# A nanobody against a bacterial four-helix bundle protein

Our target is a bacterial four-helix bundle protein: MAKIERFEDIDAWQKGRELTKIIYKLTAQGDIAKDFALKDQLRRASISIMANIAEGFEREGNKEFKQFLAMAKGSVGELKSHLYVALDSSRMSQQDFNQLMGLANETSRLIAGFLRYLKDSDHKGSKFK

Our starting nanobody, numbered sequentially along its chain, is: EVQLVESGGGLVQPGGSLRLSCAASGFDFSTYNMSWVRQAPGKGLEWVATIRAGSGSTDYVDSVKGRFTISRDNAKKSLYLQMNSLRAEDTAVYYCARGIYVPGASDYRGQGTLVTVSS

Computed backbone of the complex, before any changes:
């Protein structure tokens, strides 16, 4: 794996950024924009994914980084749960739900892959930094 | 829709050279780090090289350092791998991948191009 020089290099962060852009776009219009509580929950969860990945990177320790990646993965789970509420309440179309759920699943997979990499690196004595 | 199409593979003798290309579409190519990964027959995927967006800095797996050069052309939305001093162990299907590529996890990759290094 290439050296990560900045948190922007992290694939999971980039995917989380794509996801957050779409969350903000879709929640700015239509019936969901009028559902203040659901809109806020969706936006907060998506921002938390990016923020946890970036903060974990900046804390300069593999143990801390793994903890923040786990929190980011948790935020993906929270976002996915809110997407079902948006679908079932007719605030979100099936097409938009499928798009966002796909991106959320991809983000979760990238976080999990990175967590496995960091755990393996610790056992092998490799330094991430 | 994200698409990555590799080309330039073929049969080459040991010590020879090949240049691989990857045409990218469906995303903002200039803002993504790009990687080459390869899969030898019956083996798992191996990361080969990465070129970063912005800085353009590069990293290589030790086994190809000094022999392979990754480059990009953001205007053409293309990624390249110049492979020199090829060895039999470089025989693999080579894939263009979006991102840094973490072993066991990837964002997107193409269908691959076969490189065979044989006498």
């Amino acid at each position: 794996m290439a050296k990560i020089e900045r948190f922007e290099d992290i694939d999971a962060w980039q995917k989380g950024r794509e996801l957050t852009k779409i969350i903000y776009k879709l929640t700015a219009q239509g019936d969901i924009a009028k559902d203040f509580a659901l809109k806020d929950q969706l936006r907060r969860a998506s921002i938390s994914i990016m923020a946890n990945i970036a903060e974990g990177f900046e804390r300069e320790g593999n143990k801390e980084f793994k903890q923040f990646l786990a929190m980011a993965k948790g935020s993906v789970g929270e976002l996915k749960s809110h997407l079902y509420v948006a679908l079932d309440s007719s605030r979100m179309s099936q097409q938009d739900f499928n798009q966002l759920m796909g991106l959320a699943n991809e983000t979760s997979r990238l976080i999990a892959g990175f967590l496995r990499y960091l755990k393996d690196s610790d056992h092998k004595g490799s330094k991430f930094k | 829709e994200v698409q990555l199409v590799e080309s330039g593979g073929g049969l080459v003798q040991p010590g020879g050279s090949l240049r691989l290309s990857c045409a990218a579409s469906g995303f903002d190519f200039s803002t993504y780090n790009m990687s080459w990964v390869r899969q030898a027959p019956g083996k798992g995927l191996e990361w080969v090289a990465t070129i970063r967006a912005g800085s353009g800095s590069t990293d290589y797996v030790d086994s190809v350092k000094g022999r392979f050069t990754i480059s990009r052309d953001n205007a053409k939305k293309s990624l390249y791998l110049q492979m020199n001093s090829l060895r039999a162990e470089d025989t693999a299907v080579y894939y263009c991948a979006r991102g840094i590529y973490v072993p066991g996890a990837s964002d997107y990759r193409g269908q691959g191009t076969l490189v065979t290094v044989s006498s």

Every structure and binding outcome here is computed, not measured.

## The CDR2 and CDR3 loops

We begin with G54Y and I100M. The binder's Gly54 has no stable contact, while Ile100 rests against target Met1, Ala2 and Asp9, its backbone hydrogen-bonded to Asp11. This candidate's affinity is estimated to be higher, so it becomes our template, the design we build on. Tyr54 meets target Glu8 and Gln14 and hydrogen-bonds to Arg17, and Met100 keeps the backbone bond. The added ring plausibly helps, though either mutation could be responsible.

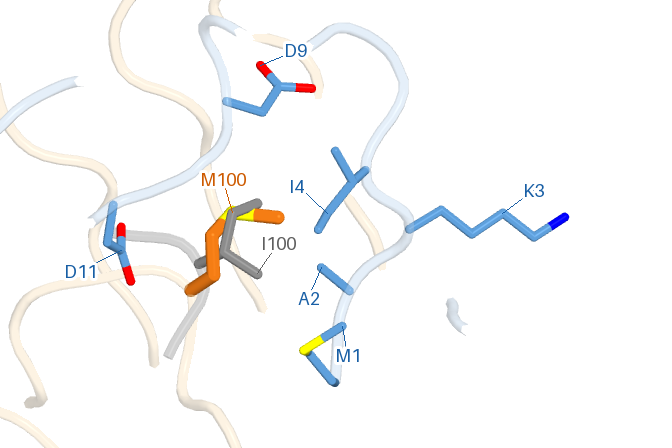
I100M, with the old side chain gray, the new one orange, and target residues including Ala2 and Asp11 blue. The close-ups each come from a single predicted structure, whose polar contacts are dashed; the text goes by what most predictions agree on, which may be fewer bonds.

Next, Y54F removes that tyrosine's hydroxyl, and S106D replaces a serine grazing target Arg109. Computationally, this candidate binds comparably to the template, which we keep. Phe54 lies against target Glu8, Trp13 and Arg17 without the hydrogen bond, suggesting that the hydroxyl is dispensable.

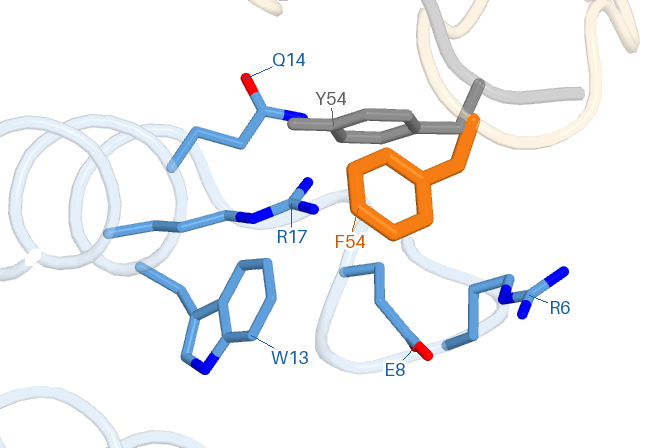
Y54F beside target Glu8, Trp13 and Arg17.

Now take N33F and S57R. Asn33 hydrogen-bonds to target Asp11 and the Asp9 backbone, and Ser57 brushes Glu5. We would expect this candidate to bind far more weakly than the template. No reliable pose emerges, perhaps because phenylalanine cannot supply asparagine's hydrogen bonds.

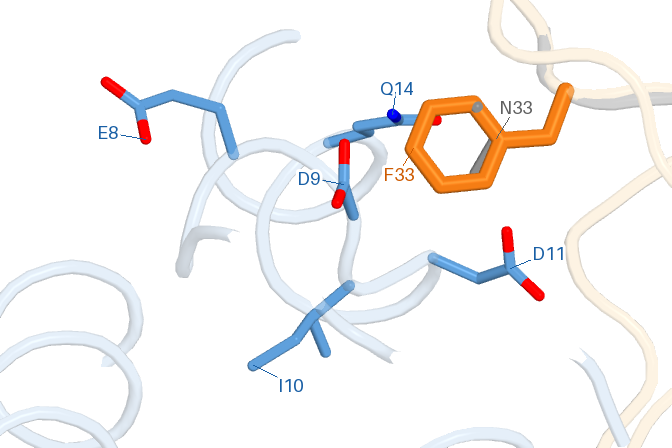
N33F laid onto the template's pose, near target Asp9 and Asp11.

G99H and M100L change neighbors: Gly99 skims target Asp11, and Met100 contacts Ala2 and Asp11. Given these mutations, predicted binding falls far short of the template's. The pose is uncertain, but histidine may crowd a spot suited to glycine.

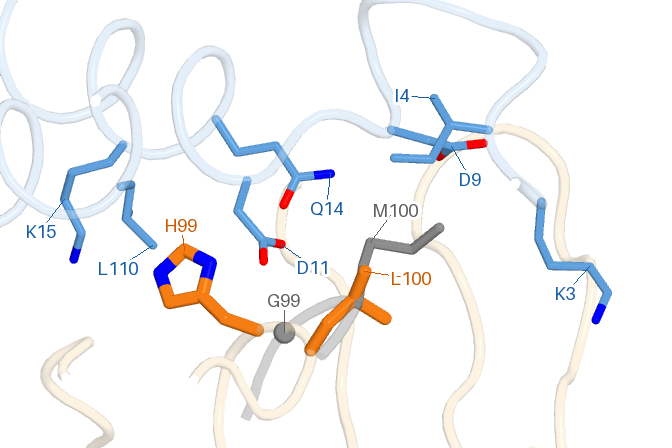
G99H and M100L near target Asp9, Asp11 and Lys15.

Consider N33L, R52Y and G104Y. Asn33 bonds to target Asp9 and Asp11, Arg52 forms salt bridges with Glu5 and Asp9, and Gly104's backbone bonds to Arg116. Estimated affinity is far below the template's. We have no trustworthy structure, though stripping polar partners from this acidic patch is a likely cause.

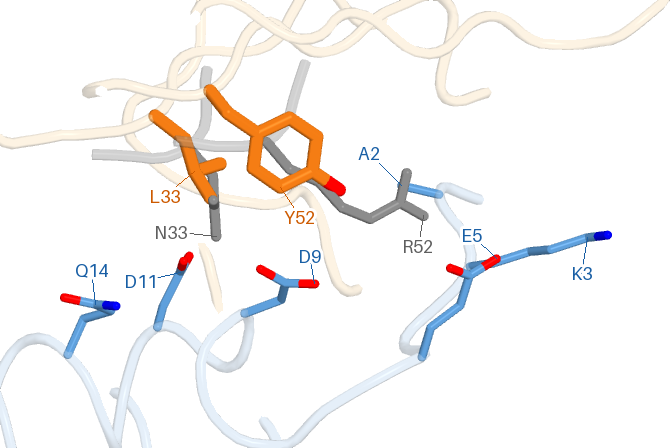
R52Y and N33L near target Glu5, Asp9 and Asp11.

## The CDR1 and CDR3 edges

We turn to T31D, V102I and A105M. Thr31 grazes target Gln14, Val102 sits against Met1 and Tyr117, and Ala105 against Gly113. Computationally, this candidate binds more favorably than the template and takes its place. Asp31 forms salt bridges with target Arg17 and Lys21, and the binder's Asp28 also pairs with Lys21. Ile102 and Met105 make little contact, so charge pairing is the likelier explanation, though it isn't tested alone.

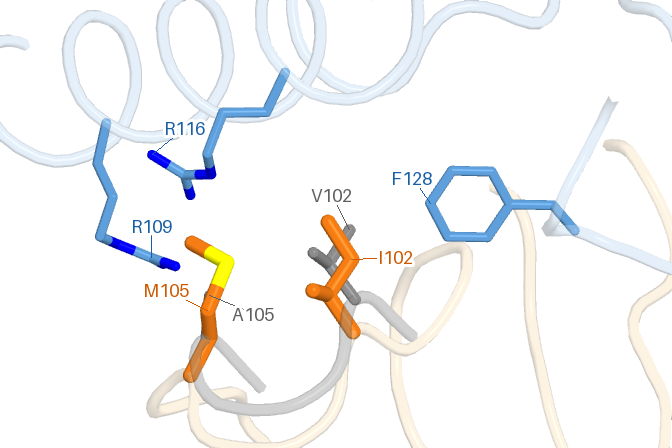
V102I and A105M, the old binder laid onto the new pose, near target Arg109, Arg116 and Phe128.

S30D and Y101H alter residues with no lasting target contact. We would expect binding about as tight as the template's, so the template stays. His101 reaches target Met1, apparently adding little.

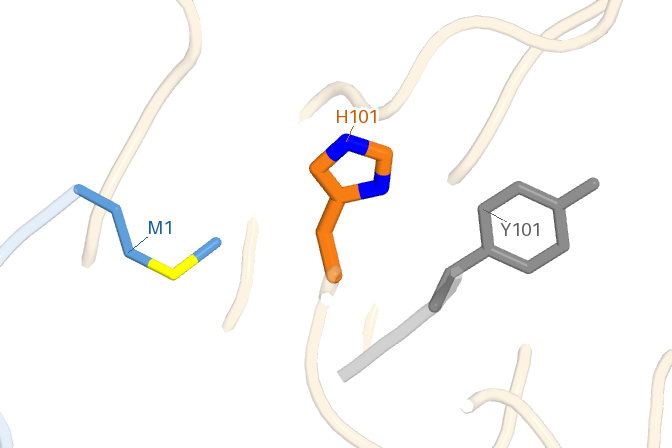
Y101H beside target Met1.

With D28T and S106G, we change Asp28, paired with target Lys21, and Ser106, whose backbone bonds to Arg109. The candidate is expected to roughly equal the template, which we retain. Both contacts vanish, so neither seems essential.

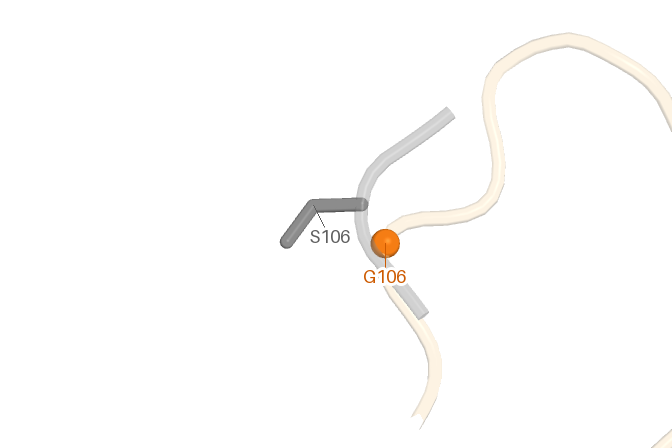
S106G, with no target residue close enough to draw.

Next come D28E, A53N and I102P. Asp28 pairs with target Lys21, Ala53 brushes Asp9 and Gln14, and Ile102 has no regular partner. Affinity is estimated to be far lower than the template's. Asn53 bonds to target Gln14 and Pro102 meets Met1 and Phe128, but Glu28 makes no salt bridge, and the binder's Tyr54 and Ser55 lose hydrogen bonds to target Asp9. Disturbed loop geometry may be to blame.

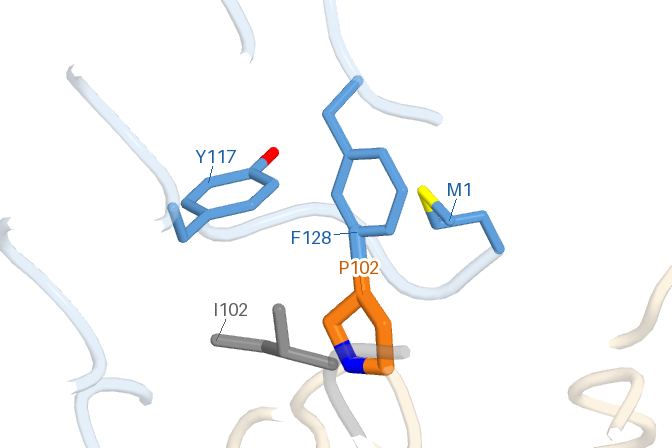
I102P, the old binder laid onto the new pose, near target Met1, Tyr117 and Phe128.

## Around target Asp9, Asp11 and Arg17

What about A53R, G99Y and S106Q? Ala53 lightly touches target Asp9 and Gln14, Gly99 skims Asp11, and Ser106's backbone bonds to Arg109. Computationally, binding is far less favorable than the template's. Without a dependable pose, we can only suspect that positions 53 and 99 lack room for such bulk.

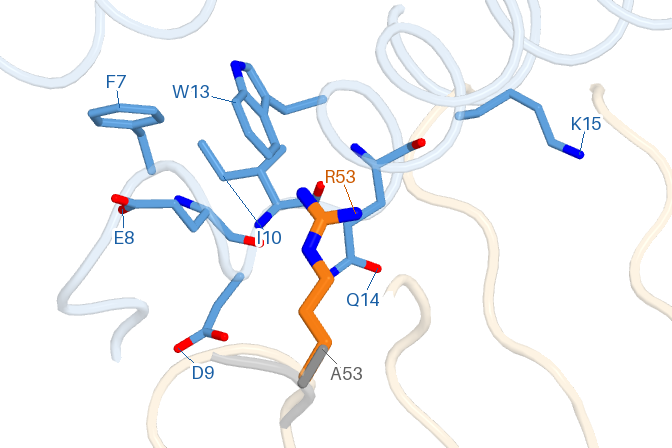
A53R laid onto the template's pose, near target Asp9, Trp13 and Gln14.

D59I and G99N replace Asp59, which rests on target Ala2, and the glycine beside target Asp11. We would expect much weaker binding than the template's. The candidate cannot be placed reliably. Every replacement of Gly99 has accompanied a large predicted loss, hinting at a need for glycine, although none came alone.

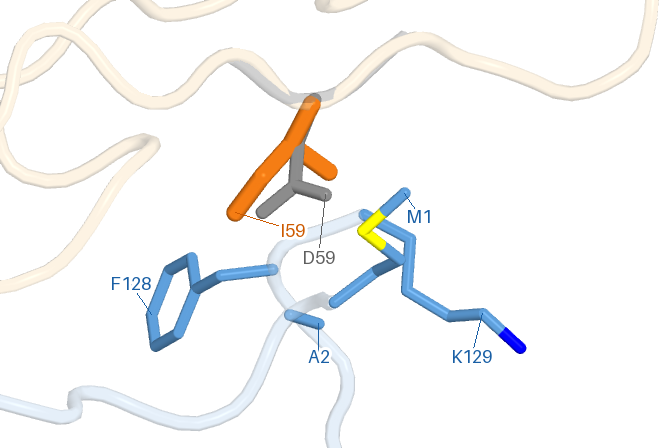
D59I laid onto the template's pose, near target Met1 and Ala2.

Now we have Y54K and M100L. Tyr54 lies against target Glu8 and Met100 against Ile4, with backbone bonds to Asp9 and Asp11 respectively. Given this pair, the candidate is expected to fall well short of the template. Its pose is unresolved. Lysine lacks the flat ring and might repel target Arg17, and leucine may contribute too.

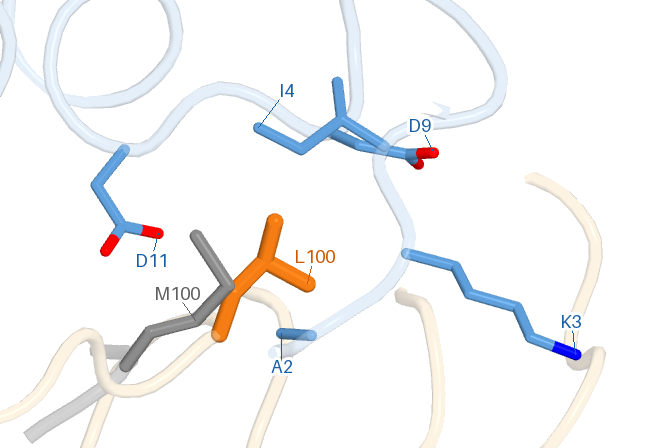
M100L near target Ala2, Ile4 and Asp11.

D31T and M105A restore starting residues where Asp31 pairs with target Arg17 and Lys21, and Met105 grazes Arg109. Estimated affinity is lower than the template's. Thr31 only brushes target Gln14, Ala105 returns to Gly113, and those salt bridges disappear. Since Ile102 remains, the earlier gain probably involves Asp31, Met105 or both.

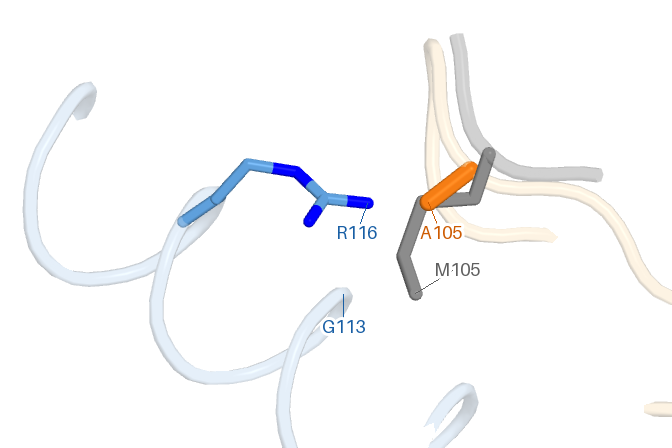
M105A, the old binder laid onto the new pose, near target Gly113 and Arg116.

D31Q and N33L change that same aspartate and the asparagine bonded to target Asp9, Asp11 and Gln14. Computationally, this candidate binds far less well than the template. No convincing pose appears, plausibly because glutamine lacks the charge and leucine the polar amide.

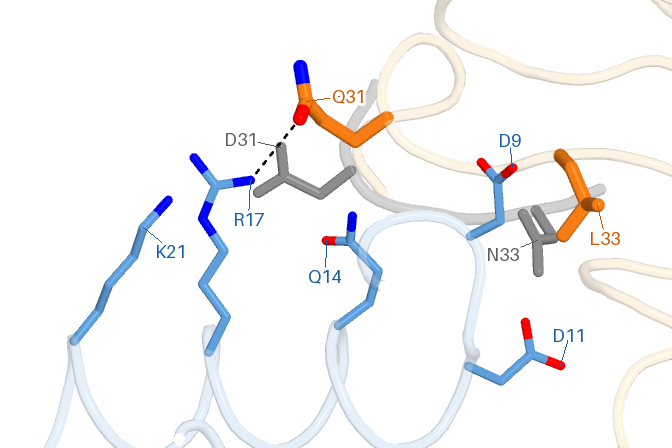
D31Q and N33L near target Asp11, Gln14, Arg17 and Lys21.

## The base and flanks of CDR3

Take R98L and D107G. Arg98 forms a salt bridge with target Glu106 but sits near the positive Lys15, while Asp107 grazes Arg109. We would expect this candidate to bind far more tightly, and it becomes the template. Leu98 makes no stable contact, and Gly107 still grazes target Arg109. Elsewhere, the binder's Trp47 and Thr50 regain target Ala2 and Arg52 regains Asp9, although some other polar contacts go. Relieving repulsion may let the nanobody settle better.

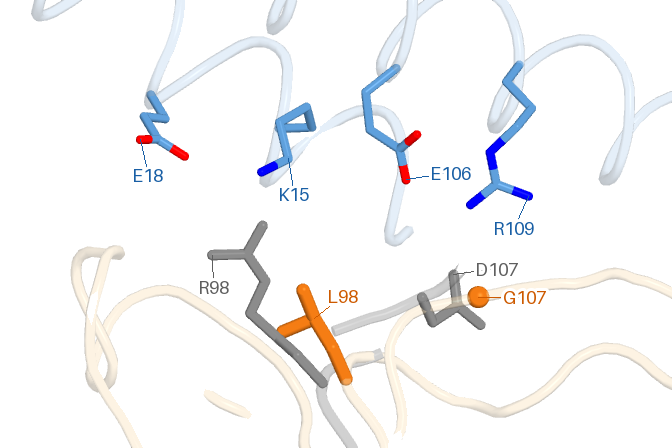
R98L and D107G near target Lys15, Glu18, Glu106 and Arg109.

Then come L98R, M100L and S106G. Leu98 has no steady partner, Met100 nestles against target Ala2, Ile4 and Asp9, and Ser106's backbone bonds to Arg109. Given these mutations, expected binding falls far below the template's. Arg98 again pairs with target Glu106 close to Lys15, Leu100 keeps Ile4 but loses Ala2 and Asp9, and Gly106 loses Arg109. Repulsion and poorer packing may add up.

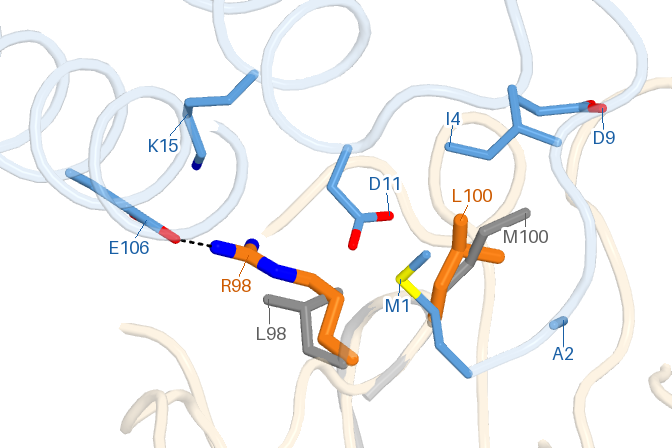
M100L and L98R near target Ile4, Asp11, Lys15 and Glu106.

Now apply just M100L and S106G, at the same methionine and serine. Affinity is estimated to be lower than the template's, though less drastically, which points to Arg98 as a liability in the previous candidate. Leu100 contacts target Ile4 and Asp11 but misses Ala2 and Asp9, and Gly106 only brushes Arg109. Because S106G was tolerated earlier, the branched leucine is our likelier culprit.

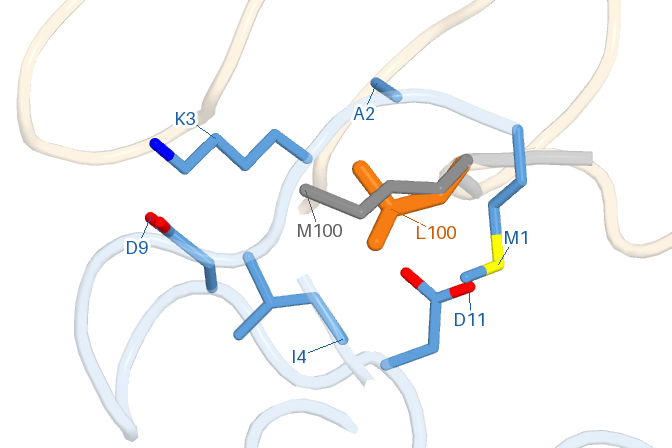
M100L near target Ala2, Ile4, Asp9 and Asp11.

## What this target wants

Our best design carries T31D, G54Y, R98L, I100M, V102I, A105M and D107G: EVQLVESGGGLVQPGGSLRLSCAASGFDFSDYNMSWVRQAPGKGLEWVATIRAYSGSTDYVDSVKGRFTISRDNAKKSLYLQMNSLRAEDTAVYYCALGMYIPGMSGYRGQGTLVTVSS

It is predicted to bind far better than the starting nanobody, with a confidently modelled interface.

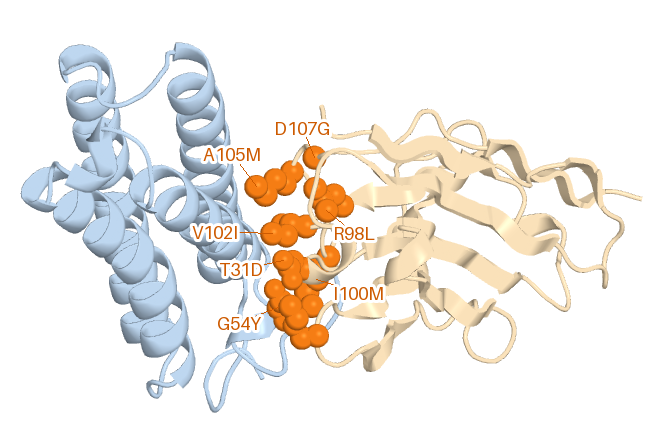
The final complex, target pale blue and binder pale orange, with side chains that differ from the start as orange spheres.

The predictions favor polar partners for the target's acidic patch: the binder's Arg52 facing Glu5 and Asp9, and its Asn33 bonding to Asp9, Asp11 and Gln14. They favor an acid at binder position 31 for target Arg17 and Lys21, an aromatic ring at 54 against Glu8 and Trp13, and flexible methionine at 100 against Ala2 and Ile4. Position 98, near target Lys15, does better as leucine than as arginine.

Around this core, the binder's Tyr32 bonds to target Lys15 and Glu18, while its Trp47, Thr50 and Asp59 surround target Ala2. Hydrophobic Ile102 covers target Met1 and Tyr117, and Met105 lies along Arg109, Leu110 and Gly113.

The predictions argue against hydrophobic residues at binder position 33, larger ones at 53 or 99, leucine at 100, and giving up Arg52, Asp59 or the ring at 54. Those mutations all came in combination with others, so each warning remains an inference.